Mutations in a nanobody modelled against a Vibrionaceae pilin

A tryptophan on one strand of this Vibrionaceae pilin is the most distinctive residue of the site examined here, its broad indole ring lying among mostly polar neighbours. A 120-residue nanobody (VHH) was mutated against this surface in steps, each made on and compared with the best design so far, called the baseline. All structures and statements about binding came from prediction, and none was measured.

Target sequence: MNEWKKGLVLFSAMLSPLAMADWQVDVNFEIDRAGKHQRAQSSVSLIPGEETILFENSQQHGVLIGKAELLEVTADEVKISLLIQEQCSDGKWRTIMSPVVQAGLNAPTSIECANTQRDELASLKVEITSV

Starting nanobody: QVQLQESGGGLVQAGGSLRLSCAASGSISSFIIVGWYRQAPGKQRELVAHSLSLGTDGYADSVKGRFTISRDNAKNTVYLQMNSLKPEDTAVYYCNANDTRRIPPPDDYWGQGTQVTVSS

In silico complex, binder last:
């Protein structure tokens, strides 16, 4: 029996639980730019087909936000869409990375993205588990 | 589409208070991230305060302890209570609202701005 104890599940349009696995994503995001290092970490439950906020980090100069949507699930693999964005200090939005990943369950996947014009290196580590 | 309208700006003496309001018109179920920004002449627009979807509020260091952001969801309105105003707070203040639940990048909505002038 899958557990659904999150507040997000309580306000969804779902009428009854099915005997389905819960999906949990663990993320570690790091970005280095001009010698300044920023991190965001979270562990959240996913519902297939629903966009979920992974993290919202408020900083003096803006917001770093991560989002995910579980697109497909098979016996041993998942397909997940990830989006890492920031709202900069002037209020403009920028996408840092937006990968679509097909990964095995319980297997960490790492994605790196460099922006040499901004002196920027971003790293995203993702692991999906069923519970 | 959502339109944002600021009000409550004006001329105030240093040490005084103002309350800015930002009313949303149009159909939106909720703001996800809302914020107040300001732009002084010759400067870039800068974050003043924001309220995130999980209820966390954040402030620029220059206004922390003096300004308070709040929401009234029943009225689709965001407020900025500005106390202990200083001449360096003089700027046009803009309201910003974002629905970050969408992929691709979020729709962002901006008001037209309200002038705040703080005299010494």
């Amino acid at each position: 029996m899958n557990e659904w104890k999150k507040g997000l599940v309580l306000f969804s349009a779902m009428l009854s639980p099915l005997a389905m696995a819960d999906w949990q994503v663990d993320v570690n995001f790091e970005i280095d730019r001009a010698g300044k290092h920023q991190r965001a970490q979270s562990s959240v439950s996913l519902i297939p087909g629903e966009e979920t906020i992974l993290f919202e980090n408020s900083q003096q100069h803006g917001v770093l936000i991560g989002k995910a949507e579980l697109l497909e699930v098979t016996a041993d693999e998942v397909k997940i869409s990830l989006l890492i964005q920031e709202q900069c200090s002037d209020g403009k939005w920028r996408t840092i990375m937006s990968p679509v990943v097909q990964a095995g369950l319980n297997a960490p996947t790492s994605i790196e993205c460099a922006n040499t014009q901004r002196d920027e290196l971003a790293s995203l580590k993702v692991e999906i588990t069923s519970v | 589409q959502v339109q944002l309208q600021e009000s409550g700006g004006g001329l105030v003496q240093a040490g005084g208070s103002l309350r800015l309001s930002c009313a949303a018109s149009g159909s939106i179920s909720s703001f996800i991230i809302v914020g107040w920004y300001r732009q002084a002449p010759g400067k870039q627009r800068e974050l003043v305060a924001h309220s995130l979807s999980l209820g966390t509020d954040g402030y620029a260091d220059s206004v922390k302890g003096r300004f308070t952001i709040s929401r009234d969801n029943a009225k689709n309105t965001v407020y900025l209570q500005m106390n202990s105003l200083k001449p360096e707070d003089t700027a046009v203040y803009y309201c910003n609202a974002n629905d970050t639940r969408r992929i691709p990048p979020p729709d962002d909505y901006w008001g037209q701005g309200t002038q705040v002038t703080v005299s010494s």

Residues are numbered sequentially along each chain, not by an antibody scheme. In the starting model, the nanobody's CDR3 lay against the tryptophan, W93, while CDR2 met target residues E56, S58 and V63. The framework reached the target's Q60 and the stretch from Q87 to G91. All mutations were in the nanobody.

1. N96→S, in CDR3, made predicted binding much weaker. The asparagine had hydrogen-bonded to the target's Q87, and with serine the complex could not be modelled reliably. Serine is polar too, but may have been too short to reach the glutamine.

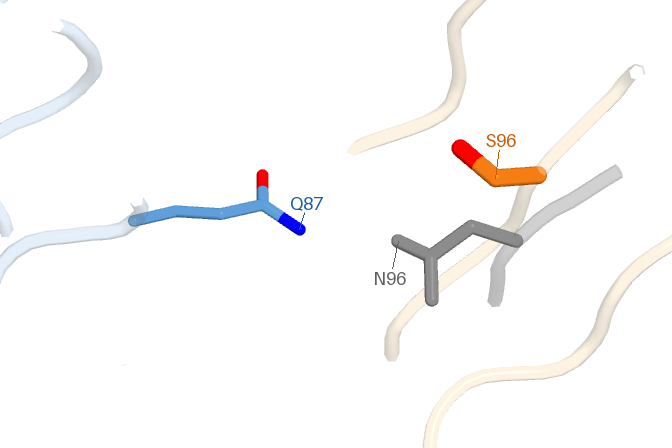
N96→S beside target Q87, with the old side chain in gray, the new one in orange and the target in blue. These views use one predicted model apiece and draw its polar contacts as dashes; the description keeps to bonds found in a majority of the models.

2. With N96→R, the nanobody scored far below the baseline. Again no dependable model emerged. Arginine has ample reach and can donate hydrogen bonds, so length alone was not enough; its bulk or charge may have fitted poorly beside the target's Q87.

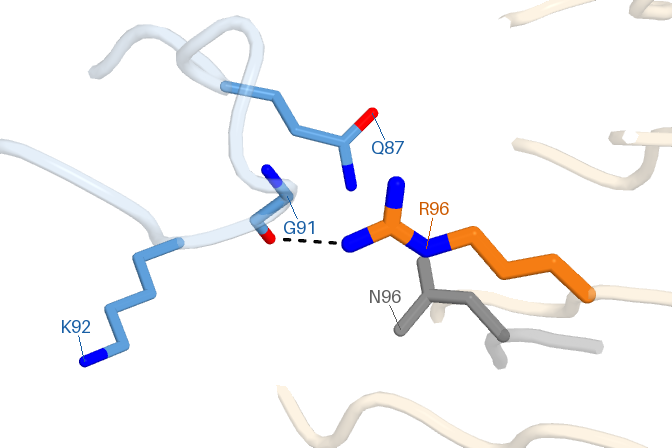
N96→R with target Q87, G91 and K92.

3. N96→D/D108→E, both in CDR3, gave a predicted loss. Aspartate, close to asparagine in shape, kept the bond to the target's Q87. Position 108 had only grazed target G91 and W93, whereas the longer glutamate lay against K92 and bonded to the backbone of W93. Elsewhere, the nanobody's L47 gained packing on target S89, and its P106 slipped off W93. That slip or the new charge at 96 may have been costly, but the two mutations could not be separated.

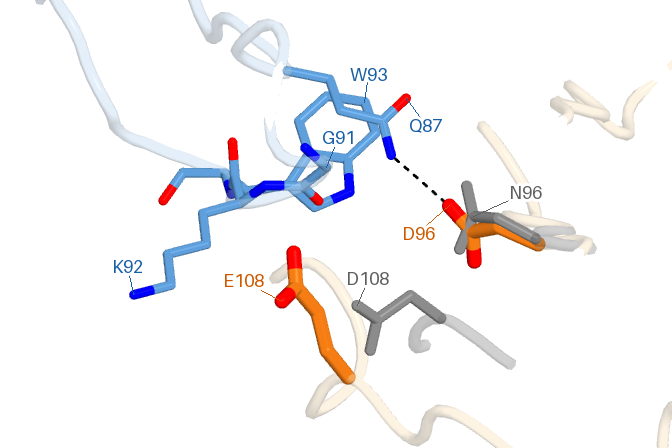
N96→D/D108→E with target Q87, G91, K92 and W93, the old binder laid onto the new pose.

4. The CDR2 pair L52→A/L54→F was predicted to diminish binding sharply. L52 had rested against target E56, S58 and V63, while L54 had only brushed E56. The mutant could not be placed with confidence. Alanine removes most of leucine's nonpolar surface, a plausible cause, although the bulkier phenylalanine may also have interfered.

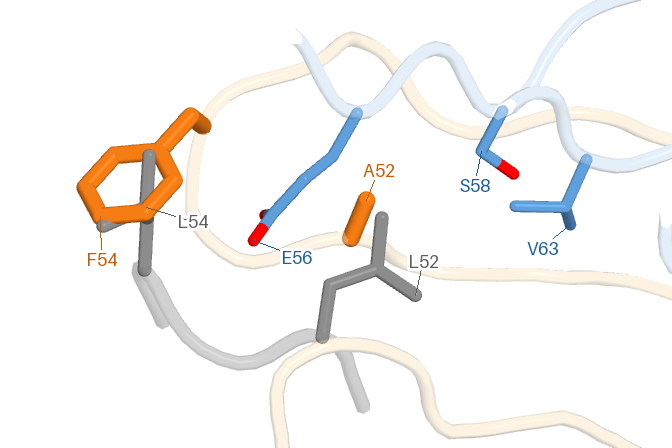
L52→A/L54→F with target E56, S58 and V63.

5. A large predicted loss followed H50→F/P106→A, in CDR2 and CDR3 respectively. H50 had both touched and hydrogen-bonded to the target's S58, and P106 had lain against Q85 and W93. Phenylalanine lacks histidine's bonding nitrogens, and alanine lacks proline's rigid ring. With no trustworthy model of the mutant, either could have been responsible.

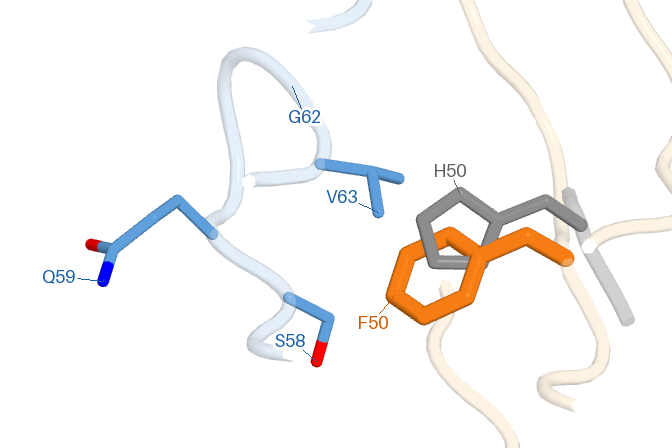
H50→F with target S58, Q59, G62 and V63.

6. N98→L/D108→S, within CDR3, scored far below the baseline. N98 had lain against the target's W93 and hydrogen-bonded to it, a bond that a leucine side chain cannot make. D108 had made only marginal contact, which pointed tentatively to position 98, but the mutant's placement was too uncertain to check this.

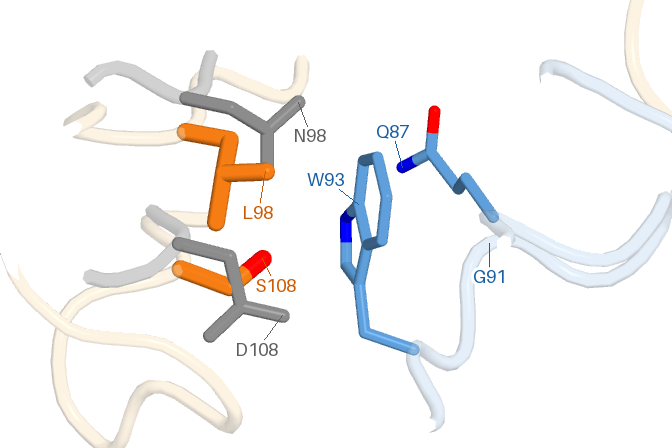
N98→L/D108→S with target Q87, G91 and W93.

7. For N98→S/I103→M, also in CDR3, predicted binding was stronger, and the pair entered the baseline. Serine kept both the hydrogen bond and the packing on target W93, consistent with a small polar residue suiting this spot. Neither residue at 103 held a steady contact with the pilin. The contacts therefore did not explain the gain, and neither mutation could be credited alone.

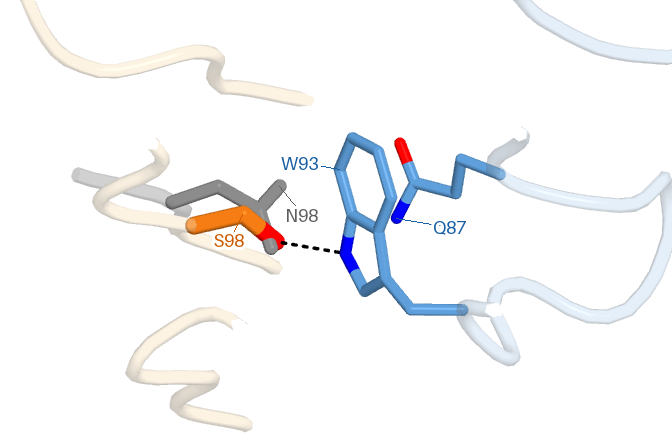
N98→S with target Q87 and W93.

8. S53→N, in CDR2, was predicted to bind more weakly than the new baseline. Serine had bonded to the target's E56 through both its backbone and its side chain, and asparagine kept only the backbone bond. A short hydroxyl group is a good partner for glutamate, and its loss apparently outweighed new packing between the nanobody's L47 and target S89.

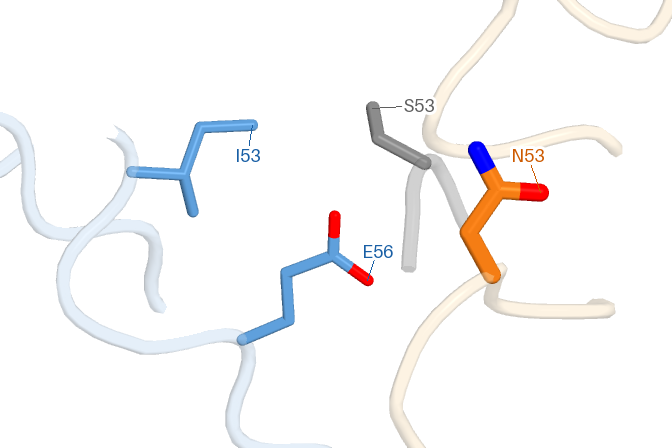
S53→N with target I53 and E56.

9. S53→Y/D108→E also scored below the baseline. Tyrosine leaned against the target's I53 and kept the backbone bond to E56, but the side-chain bond was lost, presumably because its hydroxyl sat too far out. Glutamate at 108 remained peripheral, like the aspartate before it. The result agreed with step 8, although this pair did not isolate position 53.

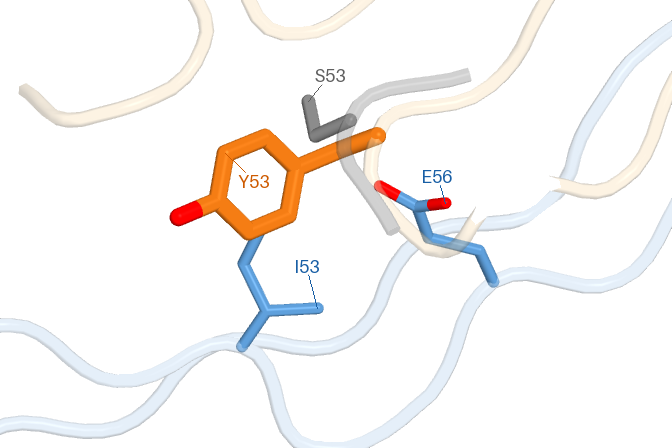
S53→Y with target I53 and E56.

10. The CDR2 mutations S53→E/L54→I weakened predicted binding. In this baseline L54 lay against target I53 and E56 and made a backbone bond to E56, and isoleucine preserved all of this. Glutamate at 53 lost the side-chain bond and brought a negative charge near E56, making it the likelier cause. A new backbone bond from the nanobody's G55 to E56 did not rescue the design.

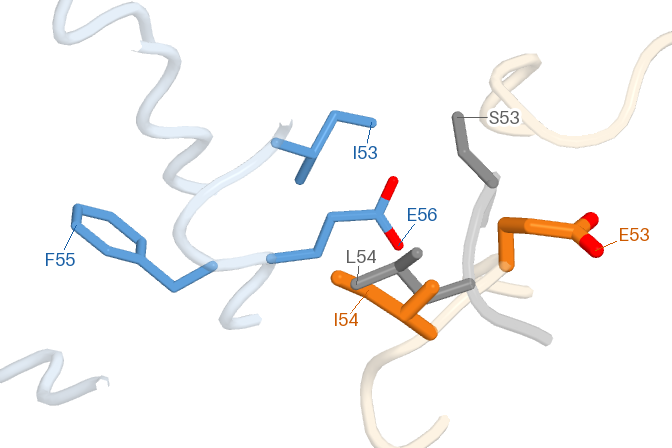
S53→E/L54→I with target I53, F55 and E56.

11. I32→L, in CDR1, was predicted to boost binding and was carried forward. Neither isomer touched the target steadily, though the framework's L47 gained packing on target S89. That contact had also appeared in steps 3 and 8, both predicted losses, so it was a poor explanation. An indirect effect on loop shape was possible.

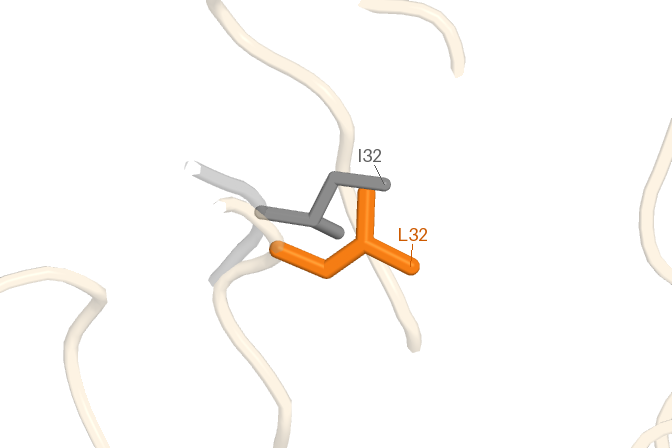
I32→L, with no target residue close enough to be drawn.

12. After L52→P/S53→T, in CDR2, predicted binding was much weaker. Threonine kept serine's backbone and side-chain bonds to the target's E56. Proline still touched E56 but lost leucine's contacts with S58 and V63, although the nanobody's H50 now reached V63. Together with step 4, this suggested a need for a sizeable nonpolar side chain at 52, but neither step changed that position alone.

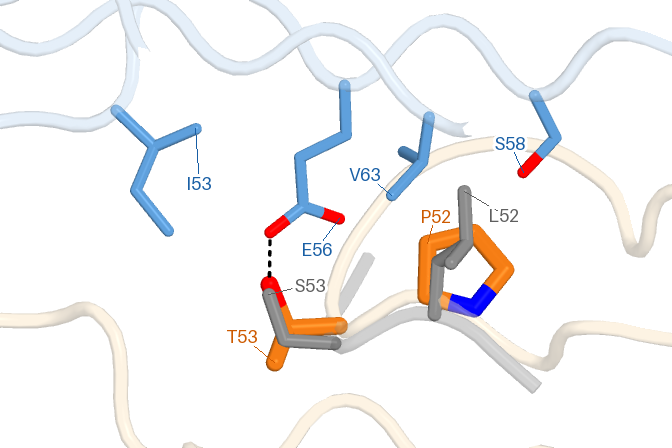
L52→P/S53→T with target I53, E56, S58 and V63.

13. T100→E, in CDR3, brought a large predicted loss. The backbone bond to the target's K67 survived, but the packing on W93 did not. Elsewhere, the framework's D61 gained a bond to target Q60, and its L47 lost packing on S89. Threonine's compact, partly nonpolar side chain probably suited the indole better than a flexible, charged one, even with a lysine nearby.

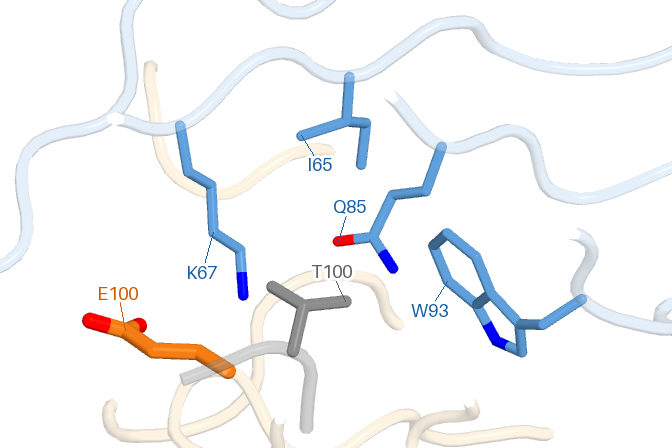
T100→E with target I65, K67, Q85 and W93.

14. The CDR3 mutant P106→L was predicted to bind more weakly. Proline had rested on the target's W93, whereas leucine found no steady partner. The nanobody's P104 also left target L83, its T100 picked up I65, and its L47 shifted its packing from S89 to H61. Proline may have both fitted the indole and held the loop in shape, a reading compatible with step 5.

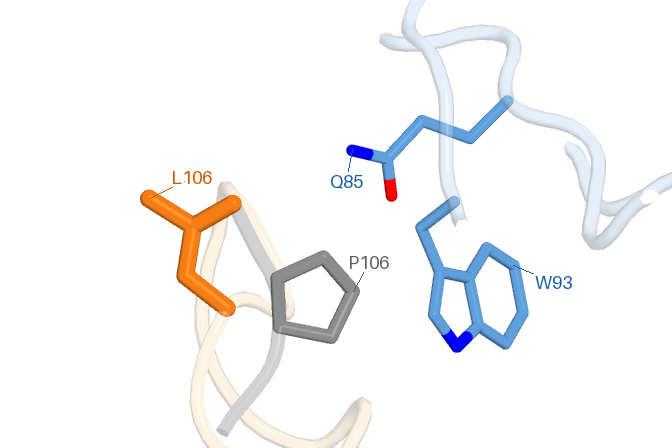
P106→L with target Q85 and W93.

15. N96→G, in CDR3, scored far below the baseline. Without a side chain, the position lost its bond to the target's Q87. New bonds from the nanobody's S98 to Q87, D108 to W93 and D61 to Q60 did not compensate. Asparagine's size and neutral amide appeared to matter, since only the similarly shaped aspartate had been seen to keep the bond, and that design had also scored lower.

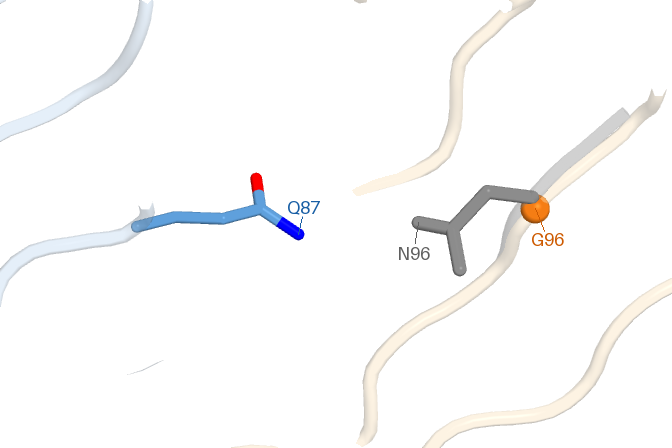
N96→G with target Q87.

16. R102→G, in CDR3, gave a predicted gain and joined the baseline. Arginine had made no steady contact, whereas glycine formed backbone hydrogen bonds to target E51 and K67. The nanobody's L47 lost its packing on S89. Glycine's small size and flexibility probably let the main chain approach these charged residues.

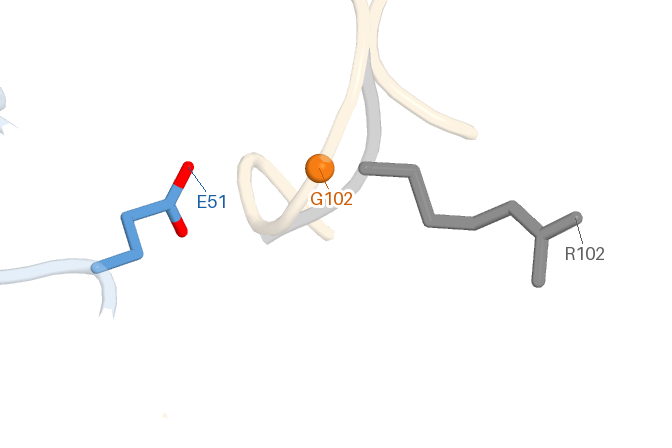
R102→G with target E51.

The best design overall carried I32→L/N98→S/R102→G/I103→M. It was predicted to bind far more tightly than the starting nanobody, and its interface was modelled with confidence.

Final nanobody: QVQLQESGGGLVQAGGSLRLSCAASGSISSFLIVGWYRQAPGKQRELVAHSLSLGTDGYADSVKGRFTISRDNAKNTVYLQMNSLKPEDTAVYYCNASDTRGMPPPDDYWGQGTQVTVSS

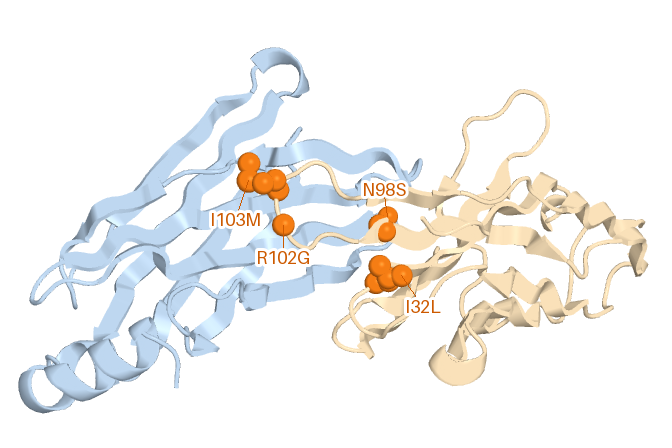
The whole final complex, with the target in pale blue, the binder in pale orange and the side chains that differ from the start as orange spheres.

For this target, the predictions favored surrounding W93 with compact CDR3 side chains: a small polar residue at 98, threonine at 100 and proline at 106. They preferred asparagine at 96, facing target Q87, and glycine at 102, whose backbone met E51 and K67. In CDR2 they favored a short hydroxyl at 53 for target E56 and, on evidence from paired mutations only, leucine at 52 over V63 and histidine at 50 beside S58. The framework's Y37, R45, L47, D61 and W110 also contributed contacts but were never varied. Leucine at 32 was preferred without touching the target. The predictions argued against replacing N96, shortening L52, placing longer side chains at 53, putting glutamate at 100 or giving up the proline at 106.